Researcher: The target is a DUF1801 domain-containing protein from an Anaerolineales bacterium, possibly just one domain of it: MIKKTKLTGTQEVELYIEETDHPLKNEIIALRKIILALDSDITEHIKWNAPSFCVNGEDRFTFKLNSPQAVDIVFHRGAKVKVMPEGRLIEDPNGLLKWATNDRAVATFTNMNAIQNNEFILTELIKEWKKVTA

The starting binder is a nanobody, numbered sequentially along its chain: QVQLVESGGGLVQPGGSLRLSCAASGFTVDLVAAGWYRQAPGKQRELVARFSIYGPPRYADSVKGRFTISGDNAKNTVYLQMNSLKPEDTAVYYCNAVTFPDDTDDTIPHYWGQGTQVTVSS

Predicted complex (target, then binder):
């Protein structure tokens, strides 16, 4: 049995990605790069059995990889219970996000072309989410 | 230095069994992933069985139900139990393991054994 050892958050994510057999592994890698490239203070680790990205130590963007047909990025405010905002936290004029609540939304990608075509939009959404949830 | 020592290969008749062992040693030998690969003459090295801290064991389709990968944390050893062996299982079997002995910034350190020959022949 292989035991879990103490790894850095980046080592955790790199190992997770290397060992995954997810059919969209290349898309996972591309989306990770987009998120990390946005700001040097974004950190990463494995939480909820997937790569998760933190701002100021709090999870804000988390992959959902349970479907072999999609890579979801969950935009959220972390594990702590917070007062629900009266409206959606950011504007999404291109409709890339599906909103579960005013503070929780999901971007879904099914192939590399979808990522490439929406990279600018996704980057702007991540910037705004990081800003309003700081 | 991390070292992998394989053993348990040999000549066996079809339908027989072998158990391969891969013993890991070194200063920081907490394995986070390990597996077995094989290479027959003239063919590419292929995954046989592998597991990590993030998932259950994975097997090549050609060995499912016949081979079982397992580990012994106390001995820092990875095993491949090979049952119902067939001539097409003939190959050199290589152990691969991952551990992070020190701060490495962006490279997954893979360690390989030298391989052990498995020959299945009447």
């Amino acid at each position: 049995m292989i035991k879990k050892t103490k790894l850095t958050g980046t080592q955790e994510v790199e190992l997770y990605i290397e060992e995954t057999d997810h059919p969209l592994k290349n898309e996972i890698i591309a989306l990770r790069k987009i998120i990390l490239a946005l700001d040097s203070d974004i950190t990463e680790h494995i939480k909820w059995n997937a790569p998760s990205f933190c701002v100021n130590g709090e999870d804000r963007f988390t992959f959902k990889l349970n479907s072999p047909q999609a890579v979801d990025i969950v935009f959220h405010r972390g594990a702590k219970v917070k007062v629900m905002p009266e409206g959606r936290l950011i504007e999404d004029p291109n409709g890339l996000l599906k909103w579960a609540t005013n503070d929780r939304a999901v971007a879904t990608f099914t192939n590399m072309n979808a990522i490439q075509n929406n990279e600018f939009i996704l980057t702007e959404l991540i910037k705004e989410w990081k800003k309003v949830t700081a | 230095q991390v070292q992998l020592v394989e053993s348990g290969g040999g000549l066996v008749q079809p339908g027989g069994s072998l158990r391969l062992s891969c013993a890991a040693s070194g200063f920081t030998v907490d394995l986070v992933a390990a597996g077995w690969y094989r290479q027959a003459p003239g063919k590419q090295r292929e995954l046989v069985a592998r597991f990590s801290i993030y998932g259950p064991p994975r097997y090549a389709d050609s060995v499912k139900g016949r081979f079982t990968i397992s580990g012994d944390n106390a001995k820092n050893t990875v095993y491949l139990q090979m049952n119902s062996l067939k001539p097409e299982d003939t190959a050199v079997y290589y152990c691969n393991a991952v551990t992070f002995p020190d701060d490495t910034d962006d490279t997954i350190p893979h360690y390989w054994g030298q391989g052990t020959q498995v020959t299945v022949s009447s």

How does it sit?

Modeller: All structures and binding outcomes here are computed predictions, with nothing measured experimentally. The nanobody lies along the target's helix from T10 to E19, where acidic residues surround the hydrophobic L15. The binder's CDR1 and CDR2 cover L15 and E19, while CDR3 reaches L7, Q11, E14 and E18. Its D30 and framework residues G71 and N73 meet the target's N-terminal tail.

Researcher: The first round combines A33G in CDR1 with I108M in CDR3. The binder's A33 rests against the target's E19, and I108 against E14.

Modeller: The pair is computed to be strongly unfavorable, with no reliable placement on the target. Glycine may loosen CDR1, or methionine may fit poorly, but the effects can't be separated.

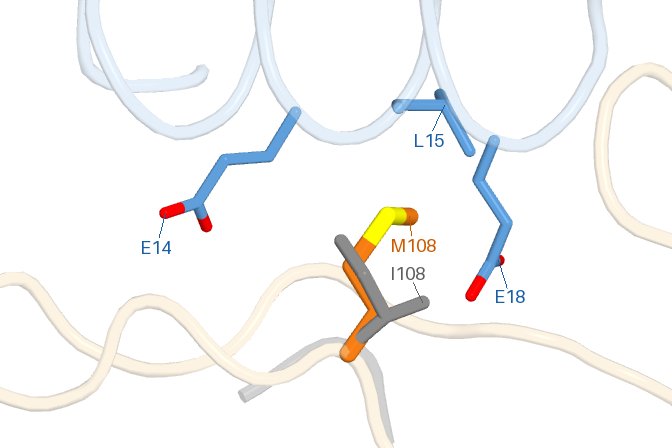
I108M overlaid on the earlier pose, with the old side chain gray, the new one orange, and target residues E14, L15 and E18 blue. Here and below, any dashes link polar atoms that lie close in one sampled model; the text counts only contacts that most of the models share.

Researcher: What about V32F with Y54L? V32 touches the target's T5 and L15, and Y54 in CDR2 lies among E12, L15, Y16 and I46.

Modeller: That is a much poorer predicted binder, and its position is uncertain. Leucine may fill the tyrosine's site badly, though this round can't assign blame to either edit.

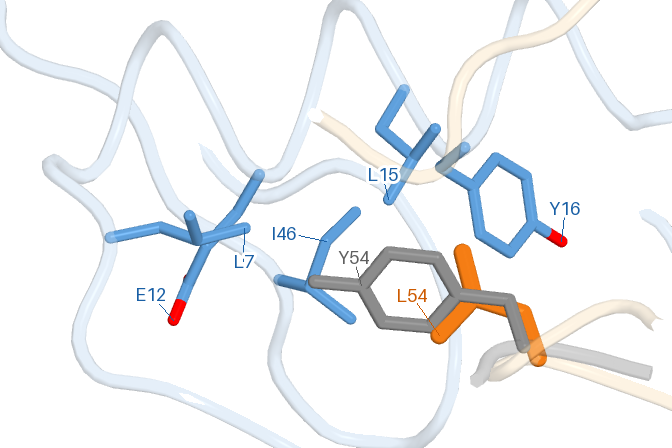
Y54L overlaid on the earlier pose, near target L7, E12, L15, Y16 and I46.

Researcher: Next come V32N, R50Q and F100Y. V32 sits by T5 and L15, R50 in CDR2 forms a salt bridge with E19, and F100 in CDR3 contacts L7 and Q11.

Modeller: Together they are computed to be very unfavorable, leaving no dependable pose. Removing a charge pair and bringing polar groups up to the target's leucines could both hurt.

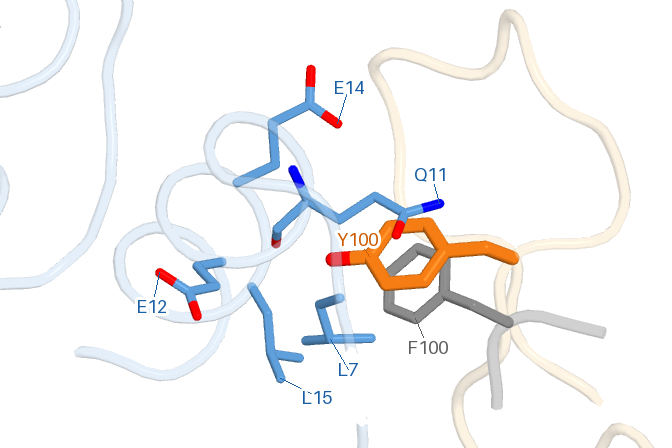
F100Y overlaid on the earlier pose, near target L7, Q11, E12, E14 and L15.

Researcher: And F100L alone, at that same contact with L7 and Q11?

Modeller: It gives a far poorer predicted binder with no convincing placement. Leucine is still hydrophobic, so the ring's size or flat shape probably matters.

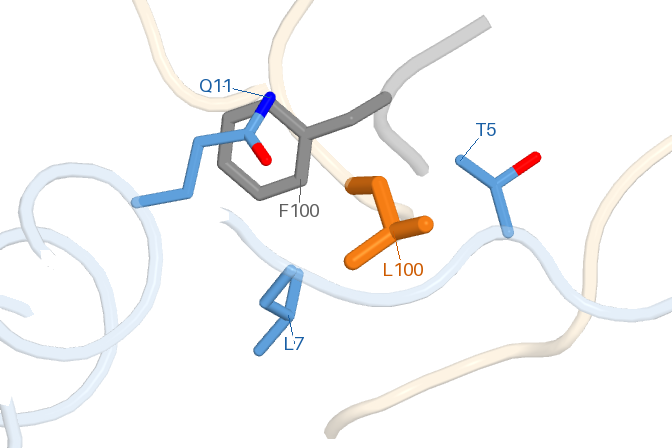
F100L beside target T5, L7 and Q11.

Researcher: Now take G55Y in CDR2 and D105S in CDR3. Neither original residue touches the target consistently.

Modeller: This is a better predicted binder, and both edits carry forward. Y55 lies against the target's Y16, E19 and T20, hydrogen bonding to T20 and the Y16 backbone. The binder's S105 and D102 gain backbone hydrogen bonds with Q11, while R58 loses its salt bridge to E19 and I53 leaves I2. Added contact or less negative charge near an acidic helix could explain the gain.

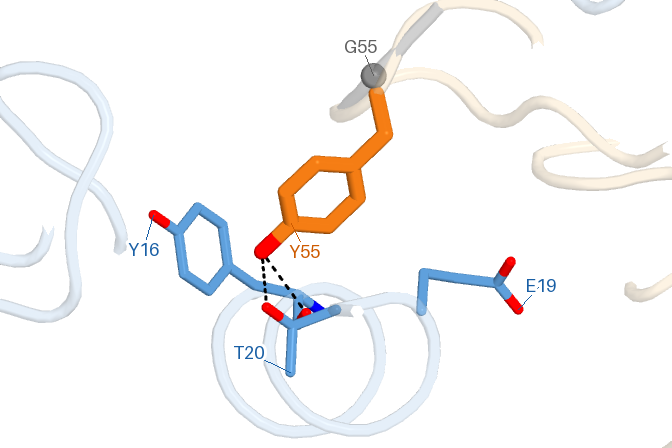
G55Y beside target Y16, E19 and T20.

Researcher: What does Y55M do, given the tyrosine's contacts with Y16, E19 and T20?

Modeller: It is computed to be about neutral, so Y55 stays. Methionine touches E19 and T20 without the hydrogen bonds, and the binder's D30 and I53 gain contact with the target's tail. Those bonds appear dispensable.

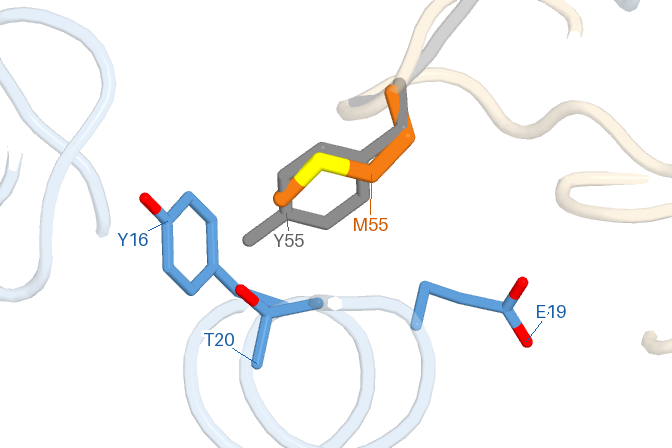
Y55M beside target Y16, E19 and T20.

Researcher: How about F51P in CDR2? In the best design so far, F51 only grazes E19.

Modeller: The edit is computed to be highly unfavorable, and no clear pose emerges. So slight a contact doesn't explain that. Proline may distort the backbone that positions the rest of CDR2.

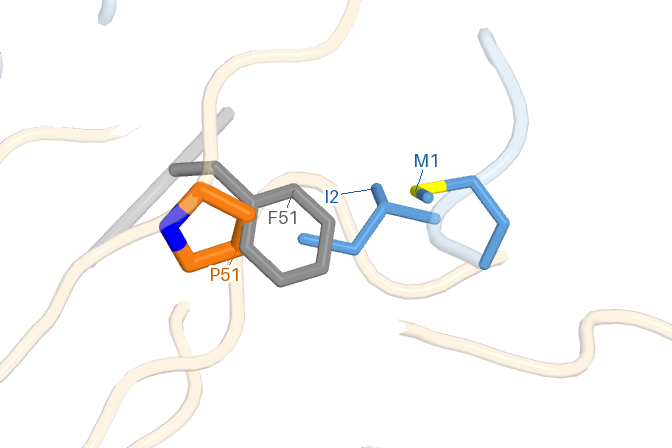
F51P overlaid on the earlier pose, near target M1 and I2.

Researcher: Then S52V with F100S. S52 in CDR2 is against E19, and F100 against L7 and Q11.

Modeller: The result is a much poorer predicted binder that can't be placed reliably. Losing the ring could suffice, as with F100L, so valine's own effect is unknown.

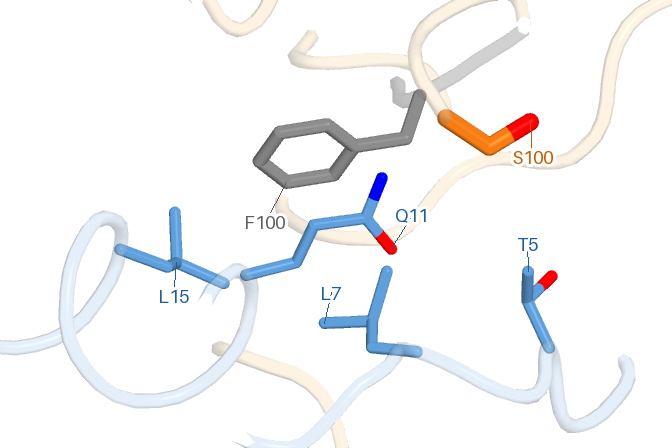
F100S beside target T5, L7, Q11 and L15.

Researcher: This round has A33L, I53M and Y54F. A33 meets E19, I53 in CDR2 meets L15, and Y54 contacts E12, L15, Y16 and I46.

Modeller: The combination is computed to be severely unfavorable, with the pose left unresolved. Leucine might crowd E19, methionine might fit L15 less well, or the tyrosine hydroxyl might matter.

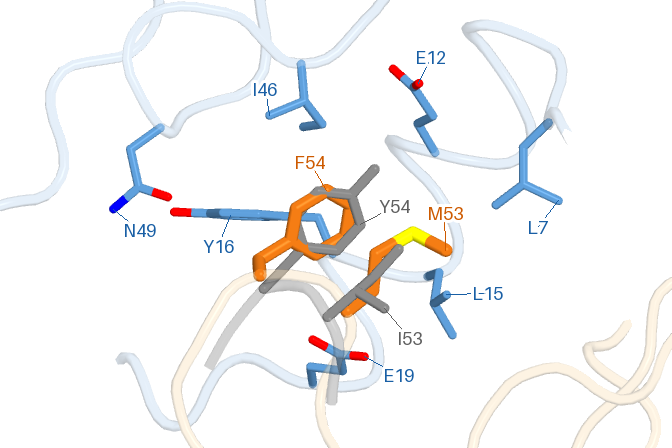
Y54F and I53M near target L7, E12, L15, Y16, E19, I46 and N49.

Researcher: What if Y54N is the only edit, in that site between the helix and I46?

Modeller: It makes a far poorer predicted binder. The nanobody shifts, and N54 merely brushes L7. The binder's A33 leaves E19 and Y55 leaves Y16, while L31 reaches M1 and R50 gains a salt bridge to E18. Y54 seems to anchor the pose in a way a small polar residue can't.

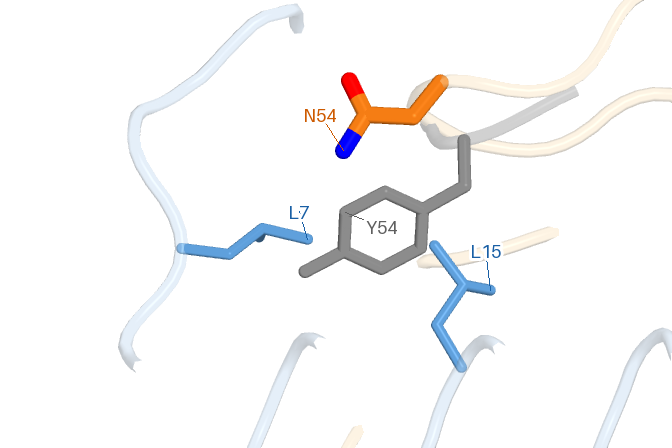
Y54N with the old binder overlaid on the new pose, near target L7 and L15.

Researcher: And R50F, replacing the arginine that lies against E19 and pairs with its charge?

Modeller: That is computed to be strongly unfavorable, without a trustworthy pose. Phenylalanine offers bulk but no charge, which suggests E19 needs a positive partner here.

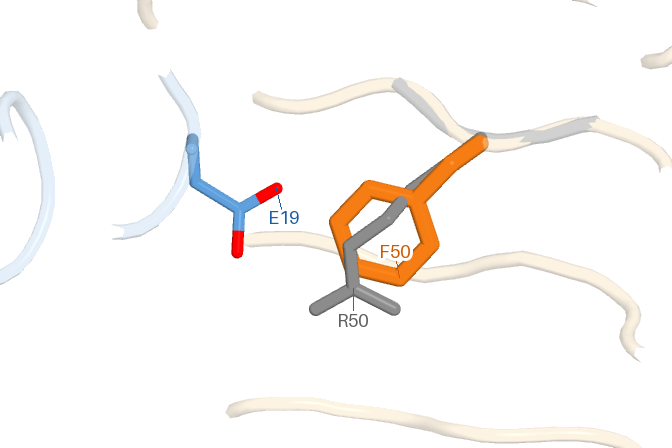
R50F overlaid on the earlier pose, near target E19.

Researcher: Consider Y55L, where the tyrosine covers Y16, E19 and T20 and makes hydrogen bonds.

Modeller: It is a poorer predicted binder. Leucine touches the same residues without hydrogen bonding, and the binder's D102 and S105 lose their bonds to Q11. Methionine also lacked the tyrosine's bonds, so leucine's branched shape may be the trouble, perhaps by nudging the binder.

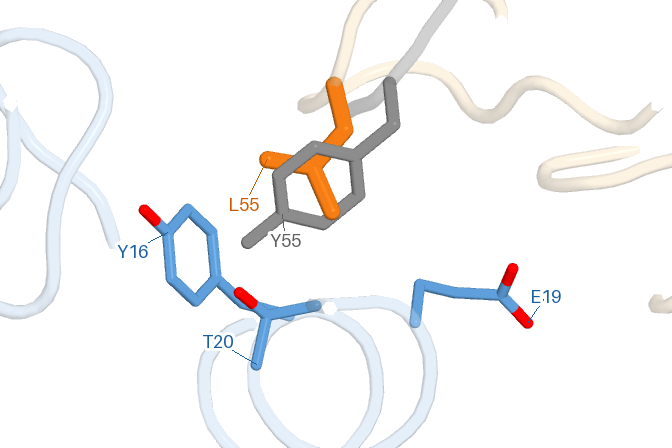
Y55L beside target Y16, E19 and T20.

Researcher: What about Y55S with D102E? Y55 has those same contacts, and D102 in CDR3 has a backbone hydrogen bond with Q11.

Modeller: Predicted binding is essentially unchanged, and neither edit is kept. S55 hydrogen bonds to the E19 backbone, while E102 makes no lasting contact. Unless the edits offset each other, position 55 doesn't require a large side chain.

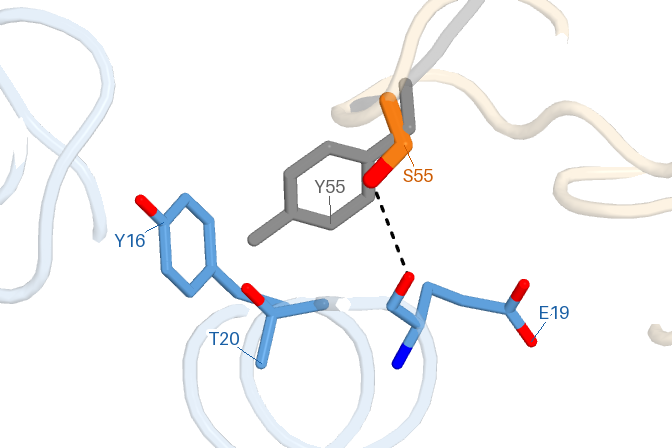
Y55S beside target Y16, E19 and T20.

Researcher: Next is I53H, at the isoleucine resting on L15.

Modeller: This one is computed to be unfavorable. Histidine hardly reaches L15, although the binder's R58 regains its salt bridge with E19. A polar ring is probably a worse cover for leucine.

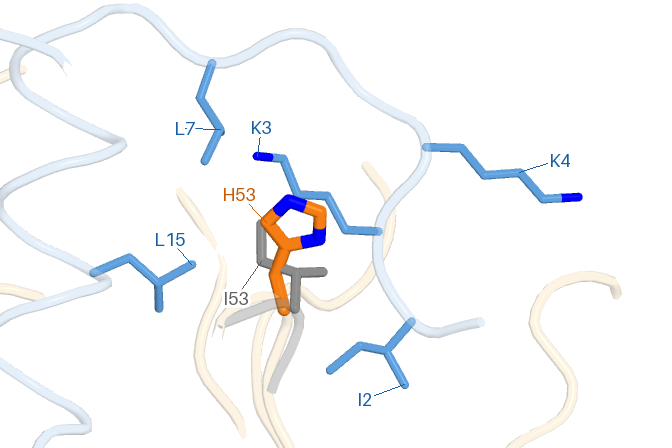
I53H near target I2, K3, K4, L7 and L15.

Researcher: And I108V? I108 now lies against E14 and E18.

Modeller: Valine gives a better predicted binder and is kept. It touches L15 as well as E14 and E18. The binder's N73 gains contact with K3, including a hydrogen bond to its backbone, and D106 reaches T10. The shorter side chain may let CDR3 settle closer.

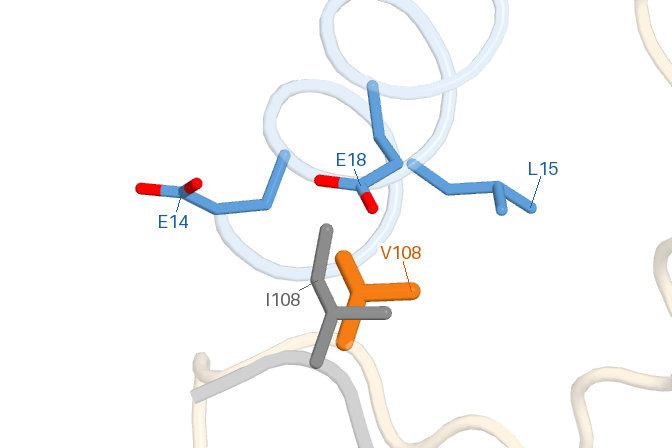
I108V beside target E14, L15 and E18.

Researcher: Now V32F, V98R and D103P together. V32 contacts T5 and L15. In CDR3, V98 only skims L15 and E19, and D103 skims T8 and Q11.

Modeller: The set is computed to be favorable and joins the best design so far. The pose shifts, with R98 lying against L15 and forming salt bridges with E14, E18 and E19. F32 covers L7 and L15, while P103 stays peripheral. The binder's D30 gains contact with K4 and T5, and P101 with L7, as F51 and N73 release I2 and K3.

Arginine suits this acidic patch, and proline removes a negative charge and may stiffen the loop, but no edit is isolated. F32 being tolerated here hints that Y54L was the earlier pair's problem, though the surroundings differ.

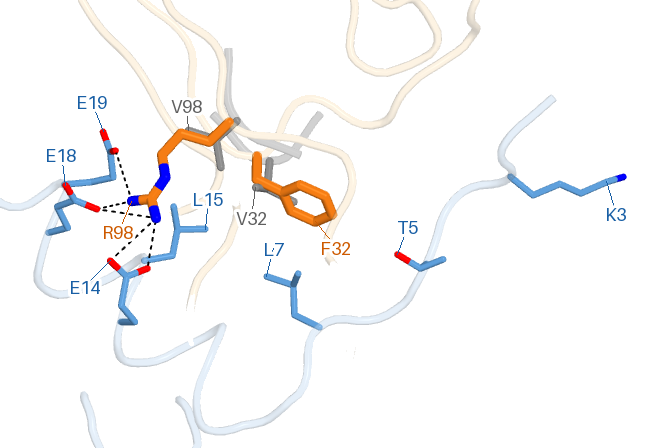
V32F and V98R near target K3, T5, L7, E14, L15, E18 and E19.

Researcher: What of S52T, Y55L and H110D? S52 touches E19, Y55 spans Y16, E19 and T20, and H110 in CDR3 hydrogen bonds to E18.

Modeller: They produce a much poorer predicted binder with no settled pose. Aspartate probably repels E18, Y55L was already unfavorable alone, and threonine might crowd E19.

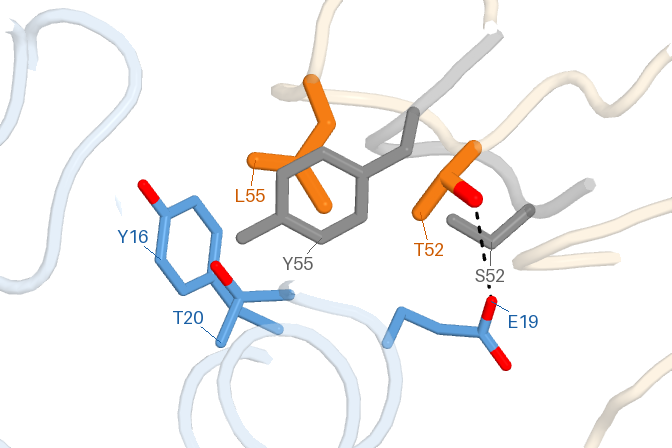
Y55L and S52T near target Y16, E19 and T20.

Researcher: And F32Y, R98Y and S105Y? F32 covers L7 and L15, R98 touches L15 and pairs with E14, E18 and E19, and S105 has a backbone bond with Q11.

Modeller: Those are computed to be very unfavorable. Y32 and Y105 preserve the old contacts, and Y98 still touches L15, but its position's salt bridges are gone. The binder's H110 also loses its bond to E18, though R58 pairs with E19 again. The missing charge at 98 is the likeliest cause, without being tested alone.

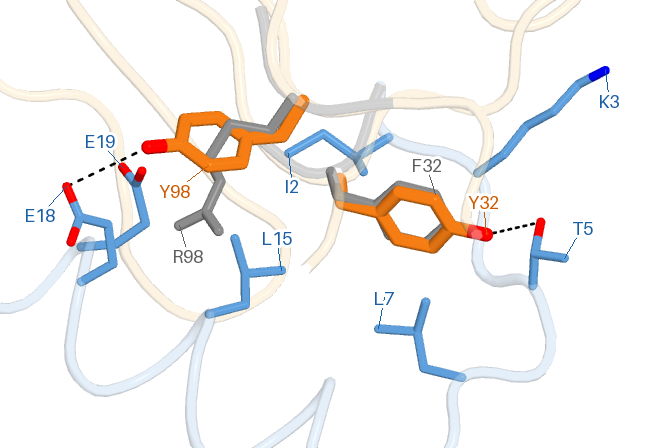
R98Y and F32Y near target I2, K3, T5, L7, L15, E18 and E19.

Researcher: Which design comes out best overall?

Modeller: The one carrying V32F, G55Y, V98R, D103P, D105S and I108V. It has a confidently modelled interface and is a far better predicted binder than the start: QVQLVESGGGLVQPGGSLRLSCAASGFTVDLFAAGWYRQAPGKQRELVARFSIYYPPRYADSVKGRFTISGDNAKNTVYLQMNSLKPEDTAVYYCNARTFPDPTSDTVPHYWGQGTQVTVSS

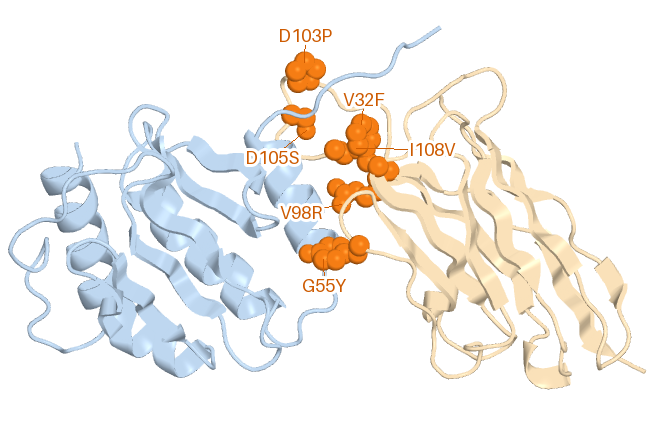
The whole final complex, with the target pale blue, the binder pale orange, and side chains that differ from the start as orange spheres.

Researcher: So what does this target want from a binder?

Modeller: The predictions favor positive charge facing the target's E14, E18 and E19, supplied by the binder's R50 and probably R98, with H110 hydrogen bonding to E18. They also favor hydrophobic cover for L7 and L15, from F32 and I53, and tyrosine at 54 between the helix and I46. Valine is preferred to isoleucine at 108. Phenylalanine at 100 is worth keeping, since every variant replacing it fares badly, although it isn't among the final pose's main contacts.

Position 55 is more permissive, accepting tyrosine, methionine and apparently serine, but not leucine. Small residues at 33 and 52 look prudent beside E19, though neither position was changed alone. The predictions argue against proline at 51, histidine at 53, asparagine at 54, and losing positive charge or adding negative charge opposite the helix's glutamates.